# Mutating a nanobody against a BON domain-containing protein

The target is a BON domain-containing protein from Pseudomonadota.

Target sequence: MCRPSLGVVGLSNDITIKPRPNTSEIRDNILVALDRARFDPASITVTAQGGKVNLTGSVESWYEREEASAAAWAAPGTTSVNNKITVA

Starting nanobody, numbered sequentially: EVQLQESGGGLVQAGGSLRLSCAASGSISKFYPMGWYRQAPGKQREVVAVILSSGITAYVDSVKGRFTISRDNAKNTVYLQMNSLKPEDTAVYYCNVQVSPDYTSEEWGKGTLVTVSS

Folding the sequences together gives this model.
């Protein structure tokens, strides 16, 4: 049974961070994680450099904003997340 | 402006436990993610654990199952319970808060040294 407060399909509330030396795939991995969480890909822009992820865009709730952070942390290679997403 | 003060570091034998605390003061919000990072001598600072405002936690693989991050919003304090400590956990541990929506700053504590002897 999934609790509504978690909101993200396929993610646990206890994420394992897997830092990696090569971070060239991080943006793509985050986009996969966001798609798994059912985000509209046009609403969020992901940039990543050296494991440092920036999220920008707009969502409809603080819950969705937090789910985007969780998805970014779930992607292999992520070592920090700077969430600049606004809530409409 | 947020100020962070870590405590709880020290010298401990392998297999032992420590609890780190980080008290936050100033313009703090329960919506700001907080976390613990560490820097061993000669190494880059690495993420250890993060707690999101929703309560979702993230841990680096090497500490998962041994370390637990938690947050007391009433005291504006984040904790790191460190069990089954190993010599490779030896590092200066830093508390971090990401000040959102400011986005231009994260705030760091000055660090607390953890030494795990074999």
């Amino acid at each position: 049974m999934c609790r509504p407060s978690l909101g993200v399909v396929g993610l646990s509330n206890d994420i394992t961070i897997k830092p990696r030396p090569n971070t060239s795939e991080i943006r793509d991995n985050i986009l996969v994680a966001l798609d798994r969480a059912r985000f509209d890909p046009a609403s969020i822009t992901v940039t990543a450099q050296g494991g440092k992820v920036n999220l920008t865009g707009s969502v409809e709730s603080w819950y969705e904003r937090e789910e985007a952070s969780a998805a970014a942390w779930a992607a292999p290679g992520t070592t920090s997340v700077n969430n600049k997403i606004t809530v409409a | 402006e947020v100020q962070l003060q870590e405590s709880g570091g020290g010298l401990v034998q392998a297999g032992g436990s420590l609890r780190l605390s980080c008290a936050a003061s100033g313009s703090i919000s329960k919506f700001y993610p907080m976390g613990w990072y560490r820097q061993a001598p000669g190494k880059q600072r690495e993420v250890v654990a993060v707690i999101l405002s929703s309560g979702i936690t993230a841990y680096v693989d090497s500490v998962k199952g041994r370390f637990t991050i938690s947050r007391d919003n009433a005291k504006n304090t984040v904790y790191l319970q460190m069990n089954s400590l190993k010599p490779e956990d030896t590092a200066v541990y830093y508390c971090n808060v990401q000040v959102s929506p400011d986005y231009t700053s994260e705030e760091w504590g000055k660090g607390t040294l953890v030494t795990v002897s074999s």

Every structure here, and every gain, loss or tie in binding, is computed rather than measured.

## Step 1

The binder changes Y to W at position 59 (CDR2) and Y to K at position 103 (CDR3). Y59 touches target D14 and forms backbone hydrogen bonds with target I15 and I17; Y103 rests against target N83 and K84. Should this count as a gain-of-binding variant?

Result: No, predicted binding falls sharply, and the starting design remains the running best. No reliable pose emerges, and neither mutation can be blamed individually.

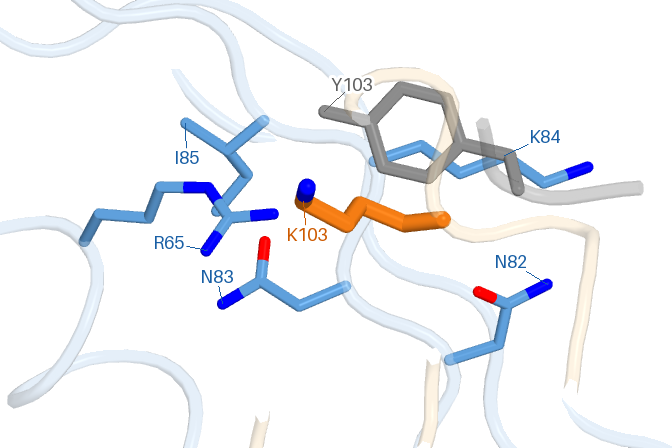
Y to K at position 103, overlaid on the earlier pose near target N83 and K84, with the old side chain gray, the new orange and target residues blue. Dashes in these pictures mark polar contacts in a single prediction; the text counts only contacts that most of the models share.

## Step 2

Binder T57 hydrogen-bonds with target N13, D14 and I15. Does T to I at position 57 improve binding?

Result: No, it is predicted to be roughly neutral and is dropped. Isoleucine keeps the backbone bond to target I15 and leans on D14, perhaps offsetting the lost polar contacts.

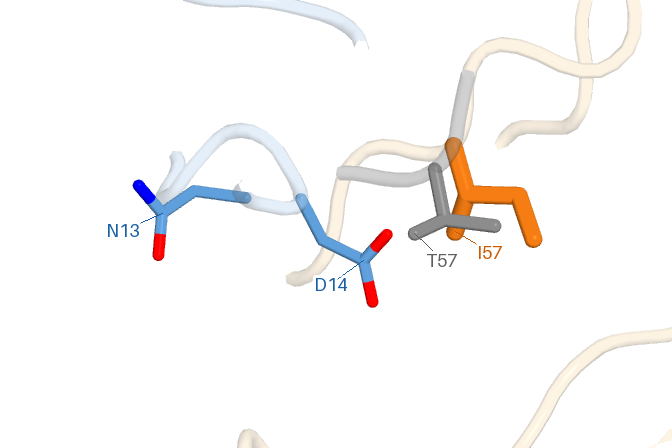
T to I at position 57, beside target N13 and D14.

## Step 3

Binder P101, in CDR3, has no lasting target contact. In what direction, if any, would P to N at position 101 move binding?

Result: Predicted binding stays put, and proline remains. Asparagine finds no steady partner either.

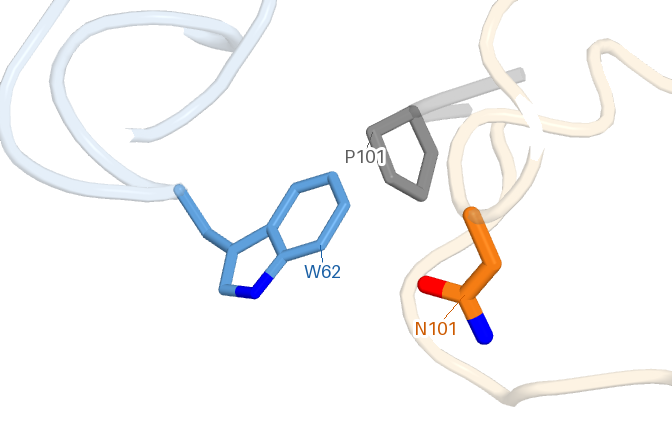
P to N at position 101, near target W62, with the old binder overlaid on the new pose.

## Step 4

Binder K30, in CDR1, does not consistently reach the target. Is K to S at position 30 a gain-of-binding mutation?

Result: No, the computed effect is neutral, and lysine stays. Serine is equally unengaged, suggesting that this charge matters little.

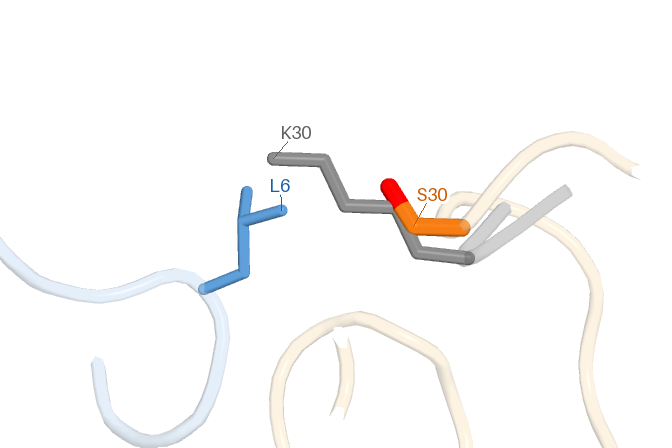
K to S at position 30, with target L6.

## Step 5

Binder S54, in CDR2, touches target E66 and hydrogen-bonds to it through the backbone. Does S to F at position 54 improve binding?

Result: Yes, predicted binding improves, making this the running best. Phenylalanine keeps those contacts and adds target W62 and Y63. Covering these aromatic helix residues probably outweighs losses elsewhere, including a bond from binder S53 to target E66.

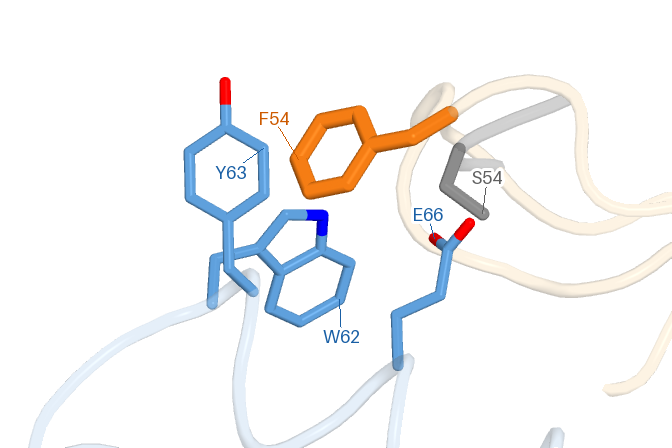
S to F at position 54, with target W62, Y63 and E66.

## Step 6

Binder Y59 lies against target D14 while pairing with the backbone of I15 and I17. Which way, if any, would Y to T at position 59 move binding?

Result: Upward in the prediction, and the mutation is kept. The backbone pairing survives without the D14 contact. Threonine favors extended strands, so it may support this strand-to-strand arrangement.

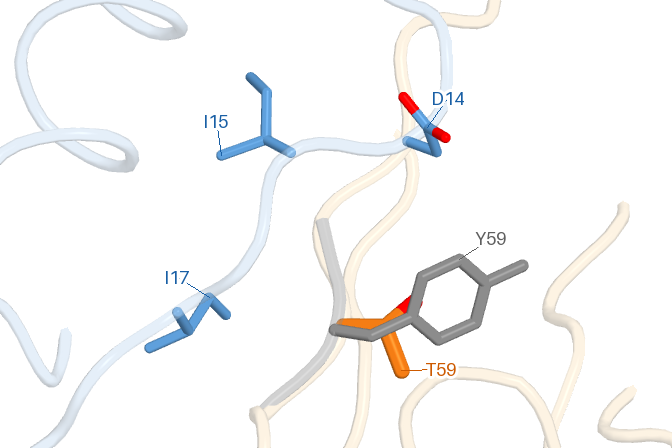
Y to T at position 59, with target D14, I15 and I17.

## Step 7

The binder changes S to G at position 53 and T to I at position 57. The old residues make backbone hydrogen bonds to target E66 and I15, respectively. Is this a gain-of-binding variant?

Result: Yes, it gains predicted binding, and both mutations carry forward. Both bonds persist, while I57 adds backbone pairing with target N13 and contact with D14. Glycine may ease the CDR2 turn, but it is never tested alone, and isoleucine's earlier tie comes from a different background.

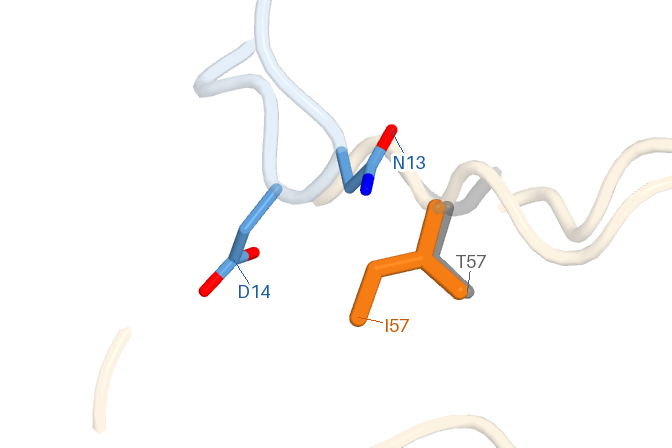
T to I at position 57, near target N13 and D14.

## Step 8

Binder S100, in CDR3, lacks a stable target partner. Does S to D at position 100 improve binding?

Result: No, modelled binding is about the same, so serine stays. Aspartate also lacks a partner, and contacts gained and lost elsewhere may cancel.

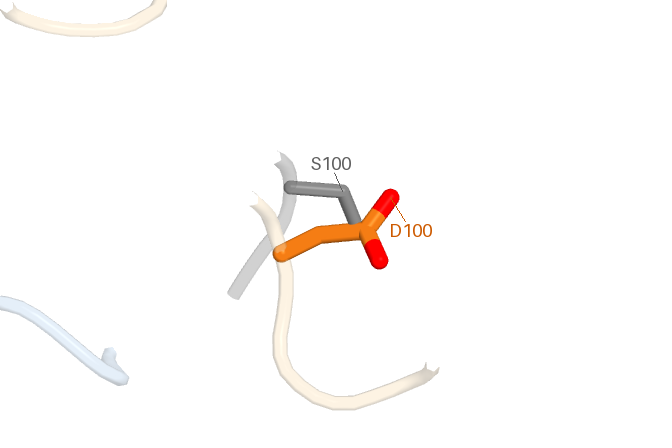
S to D at position 100, with no target residue close enough to draw.

## Step 9

In the running best, binder Y103 no longer holds a steady target contact. Where would Y to I at position 103 move binding?

Result: Essentially nowhere, by prediction, and tyrosine is retained. Isoleucine makes no lasting contact either, which probably explains the tie.

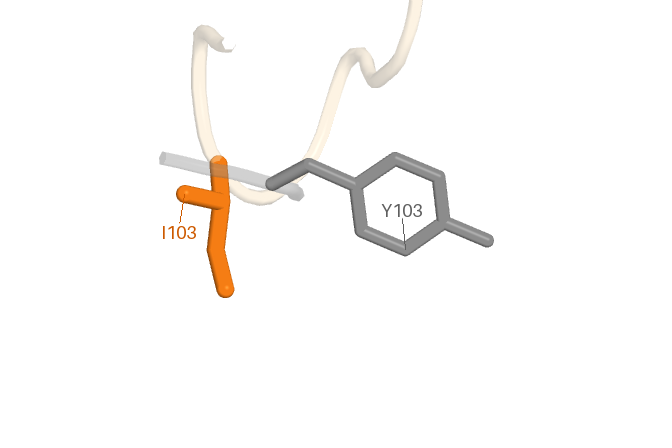
Y to I at position 103, with no target residue within drawing range.

## Step 10

The binder changes F to L at position 54 and G to S at position 55. F54 covers target W62, Y63 and E66, while G55 grazes target N13. Should this count as a gain-of-binding variant?

Result: No, the predicted loss is large, and the pair is discarded. The binder cannot be placed confidently, so contacts offer no explanation.

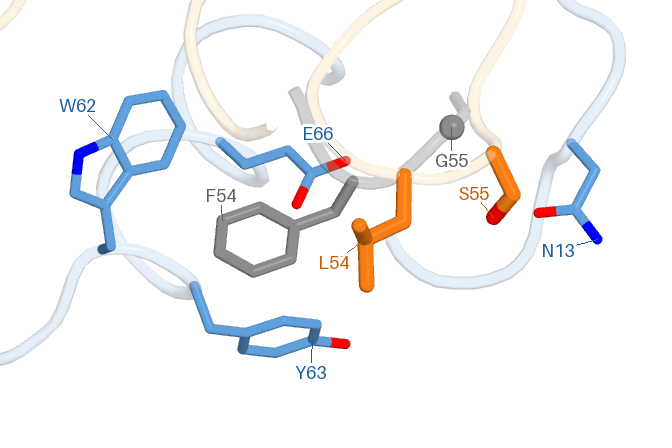
F to L at position 54 and G to S at position 55, with target N13, W62, Y63 and E66.

## Step 11

Binder T59 pairs with the backbone of target I15 and I17. Does reverting T to Y at position 59 improve binding?

Result: No, predicted binding worsens, so threonine stays. Tyrosine regains target D14, but binder K64 loses its salt bridge to that residue, and binder I56 and I57 lose contacts with target N13. The ring may crowd this stretch.

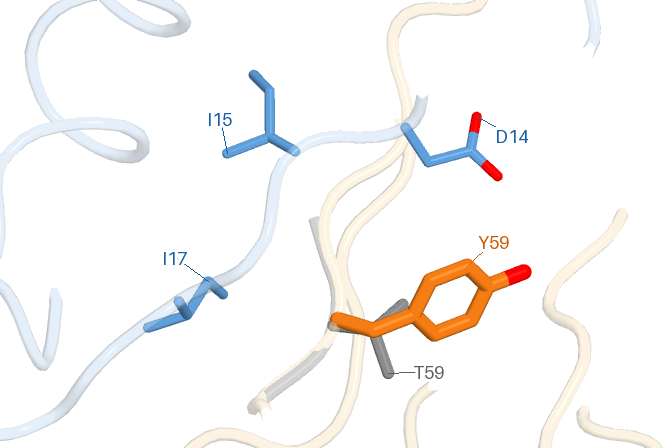
T to Y at position 59, with target D14, I15 and I17.

## Step 12

Binder F54 sits against target W62, Y63 and E66. In what direction, if any, would F to L at position 54 alone move binding?

Result: Upward, as computed, giving a new running best. Leucine touches target W62 and E66, and the backbones of binder positions 54, 55 and 56 gain hydrogen bonds to E66. The smaller side chain may let the loop settle around that carboxylate. This also implicates serine 55 in step 10, perhaps because the turn needs glycine's flexibility.

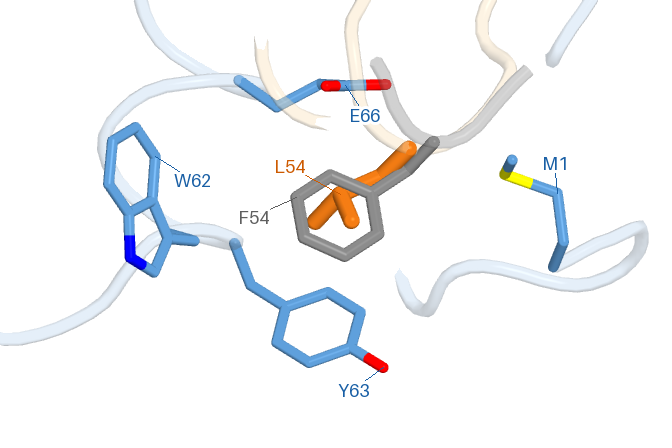
F to L at position 54, with target W62, Y63 and E66.

## Step 13

Binder L54 contacts target W62 and E66. Is L to W at position 54 a gain-of-binding mutation?

Result: No, it loses predicted binding and is dropped. Tryptophan meets target P4, Y63 and E66 but misses W62, and the backbone bonds from binder positions 54 to 56 disappear. Its bulk probably displaces the loop.

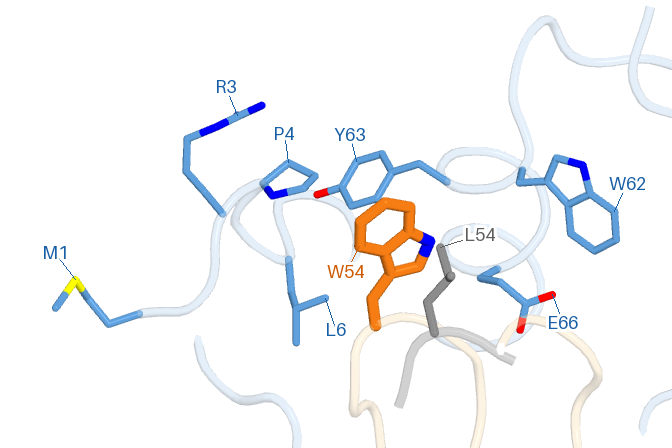
L to W at position 54, with target P4, W62, Y63 and E66.

## Step 14

The binder changes A to L at position 58 and P to L at position 101. A58, in CDR2, nestles among target I15, I17 and W73; P101 only brushes target W62 and R65. Does the pair improve binding?

Result: No, predicted binding is far worse, and neither is kept. L58 retains alanine's partners, while L101 touches target W62 and makes a backbone bond to R65. However, binder V47, L54 and I56 each lose a contact. Either leucine could be wedging the surfaces apart.

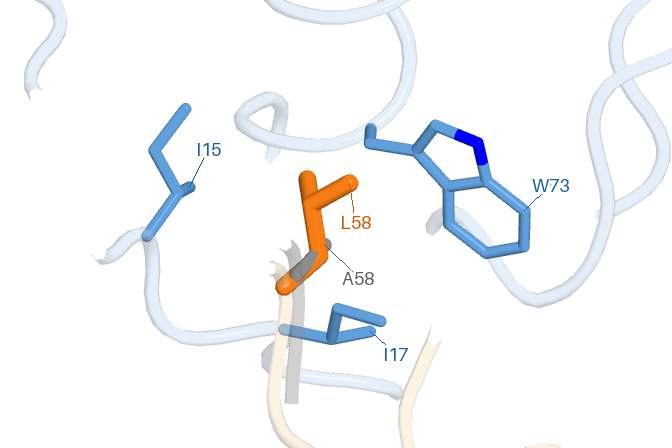
A to L at position 58, with target I15, I17 and W73.

## Step 15

The binder changes T to I at position 59 and Q to V at position 98. T59 pairs with target I15 and I17; Q98, in CDR3, hydrogen-bonds to the backbone of target V81. Which way, if any, would binding move?

Result: Steeply downward in the prediction, so the running best stands. I59 preserves the pairing, but valine cannot replace glutamine's hydrogen bond, and binder K64 loses its salt bridge with target D14. Both losses may matter; neither mutation is isolated.

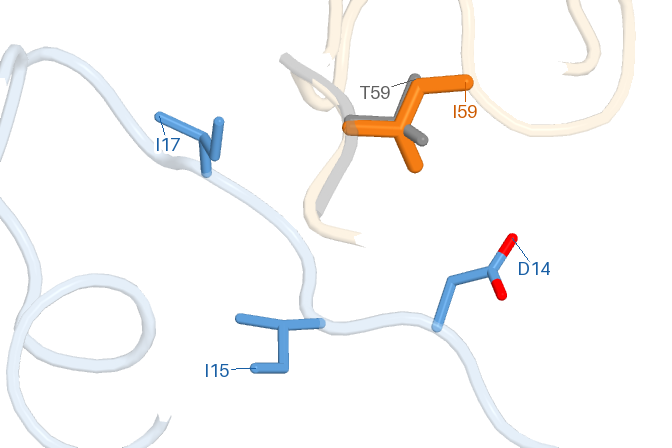
T to I at position 59, with target D14, I15 and I17.

## Step 16

Binder L54 touches target W62 and E66, with a backbone bond to the latter. Should L to I at position 54 count as a gain-of-binding mutation?

Result: No, modelled binding weakens, and leucine stays. Isoleucine trades target W62 for Y63, and binder positions 54 to 56 lose their backbone bonds to target E66. Branching nearer the backbone may distort the turn.

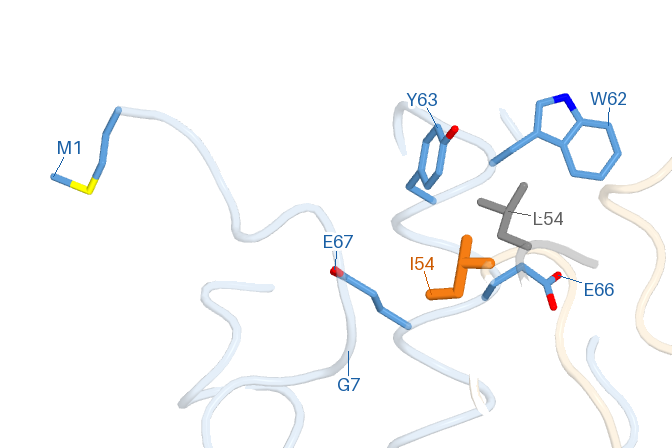
L to I at position 54, with target W62, Y63 and E66.

## Step 17

Binder I57 pairs with the backbone of target N13 and I15. Does I to F at position 57 improve binding?

Result: No, predicted binding worsens, and isoleucine remains. Phenylalanine keeps both bonds and adds contact with target D14, so the contacts do not explain the decline.

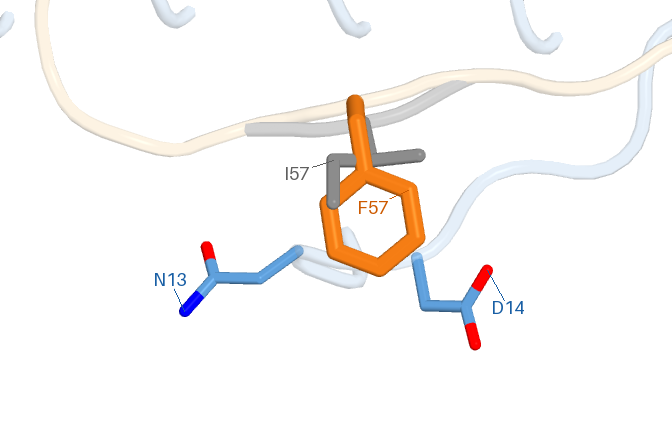
I to F at position 57, beside target N13 and D14.

## What this target wants

The overall best design comes from step 12, carrying G53, L54, I57 and T59. Its predicted binding is far better than the starting design's, and its interface is modelled with moderate confidence.

Final sequence: EVQLQESGGGLVQAGGSLRLSCAASGSISKFYPMGWYRQAPGKQREVVAVILGLGIIATVDSVKGRFTISRDNAKNTVYLQMNSLKPEDTAVYYCNVQVSPDYTSEEWGKGTLVTVSS

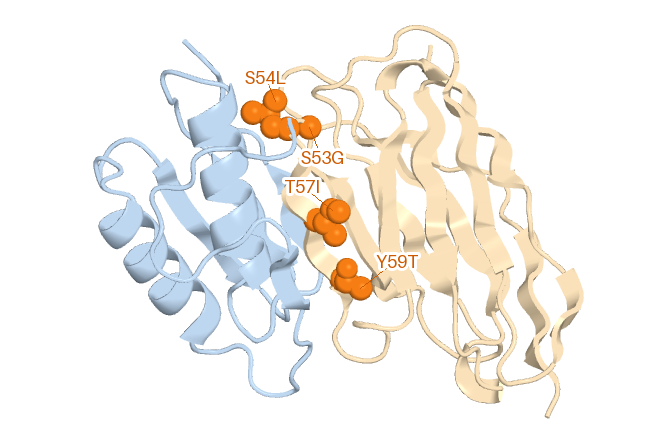
The final complex, with the target pale blue, the binder pale orange and side chains that differ from the start as orange spheres.

The predictions favor a CDR2 turn whose backbone, at positions 53 to 56, hydrogen-bonds to target E66. Position 54 does best with leucine, a medium-sized hydrophobic residue reaching target W62, here flanked by glycines.

They also favor backbone pairing of binder positions 57, 59 and 61 with target N13, I15 and I17, with the beta-branched isoleucine at 57 and threonine at 59. In support, the binder's small A58 fits against target I15, I17 and W73, its positive K64 meets target D14, and its polar Q98 bonds to target V81.

The predictions disfavor tryptophan or isoleucine at binder position 54, serine at 55, phenylalanine at 57 and tyrosine at 59. Enlarging A58 or removing the Q98 amide looks risky, though each is tested only in a pair. Single mutations at the unengaged positions 30, 100, 101 and 103 bring no predicted gain.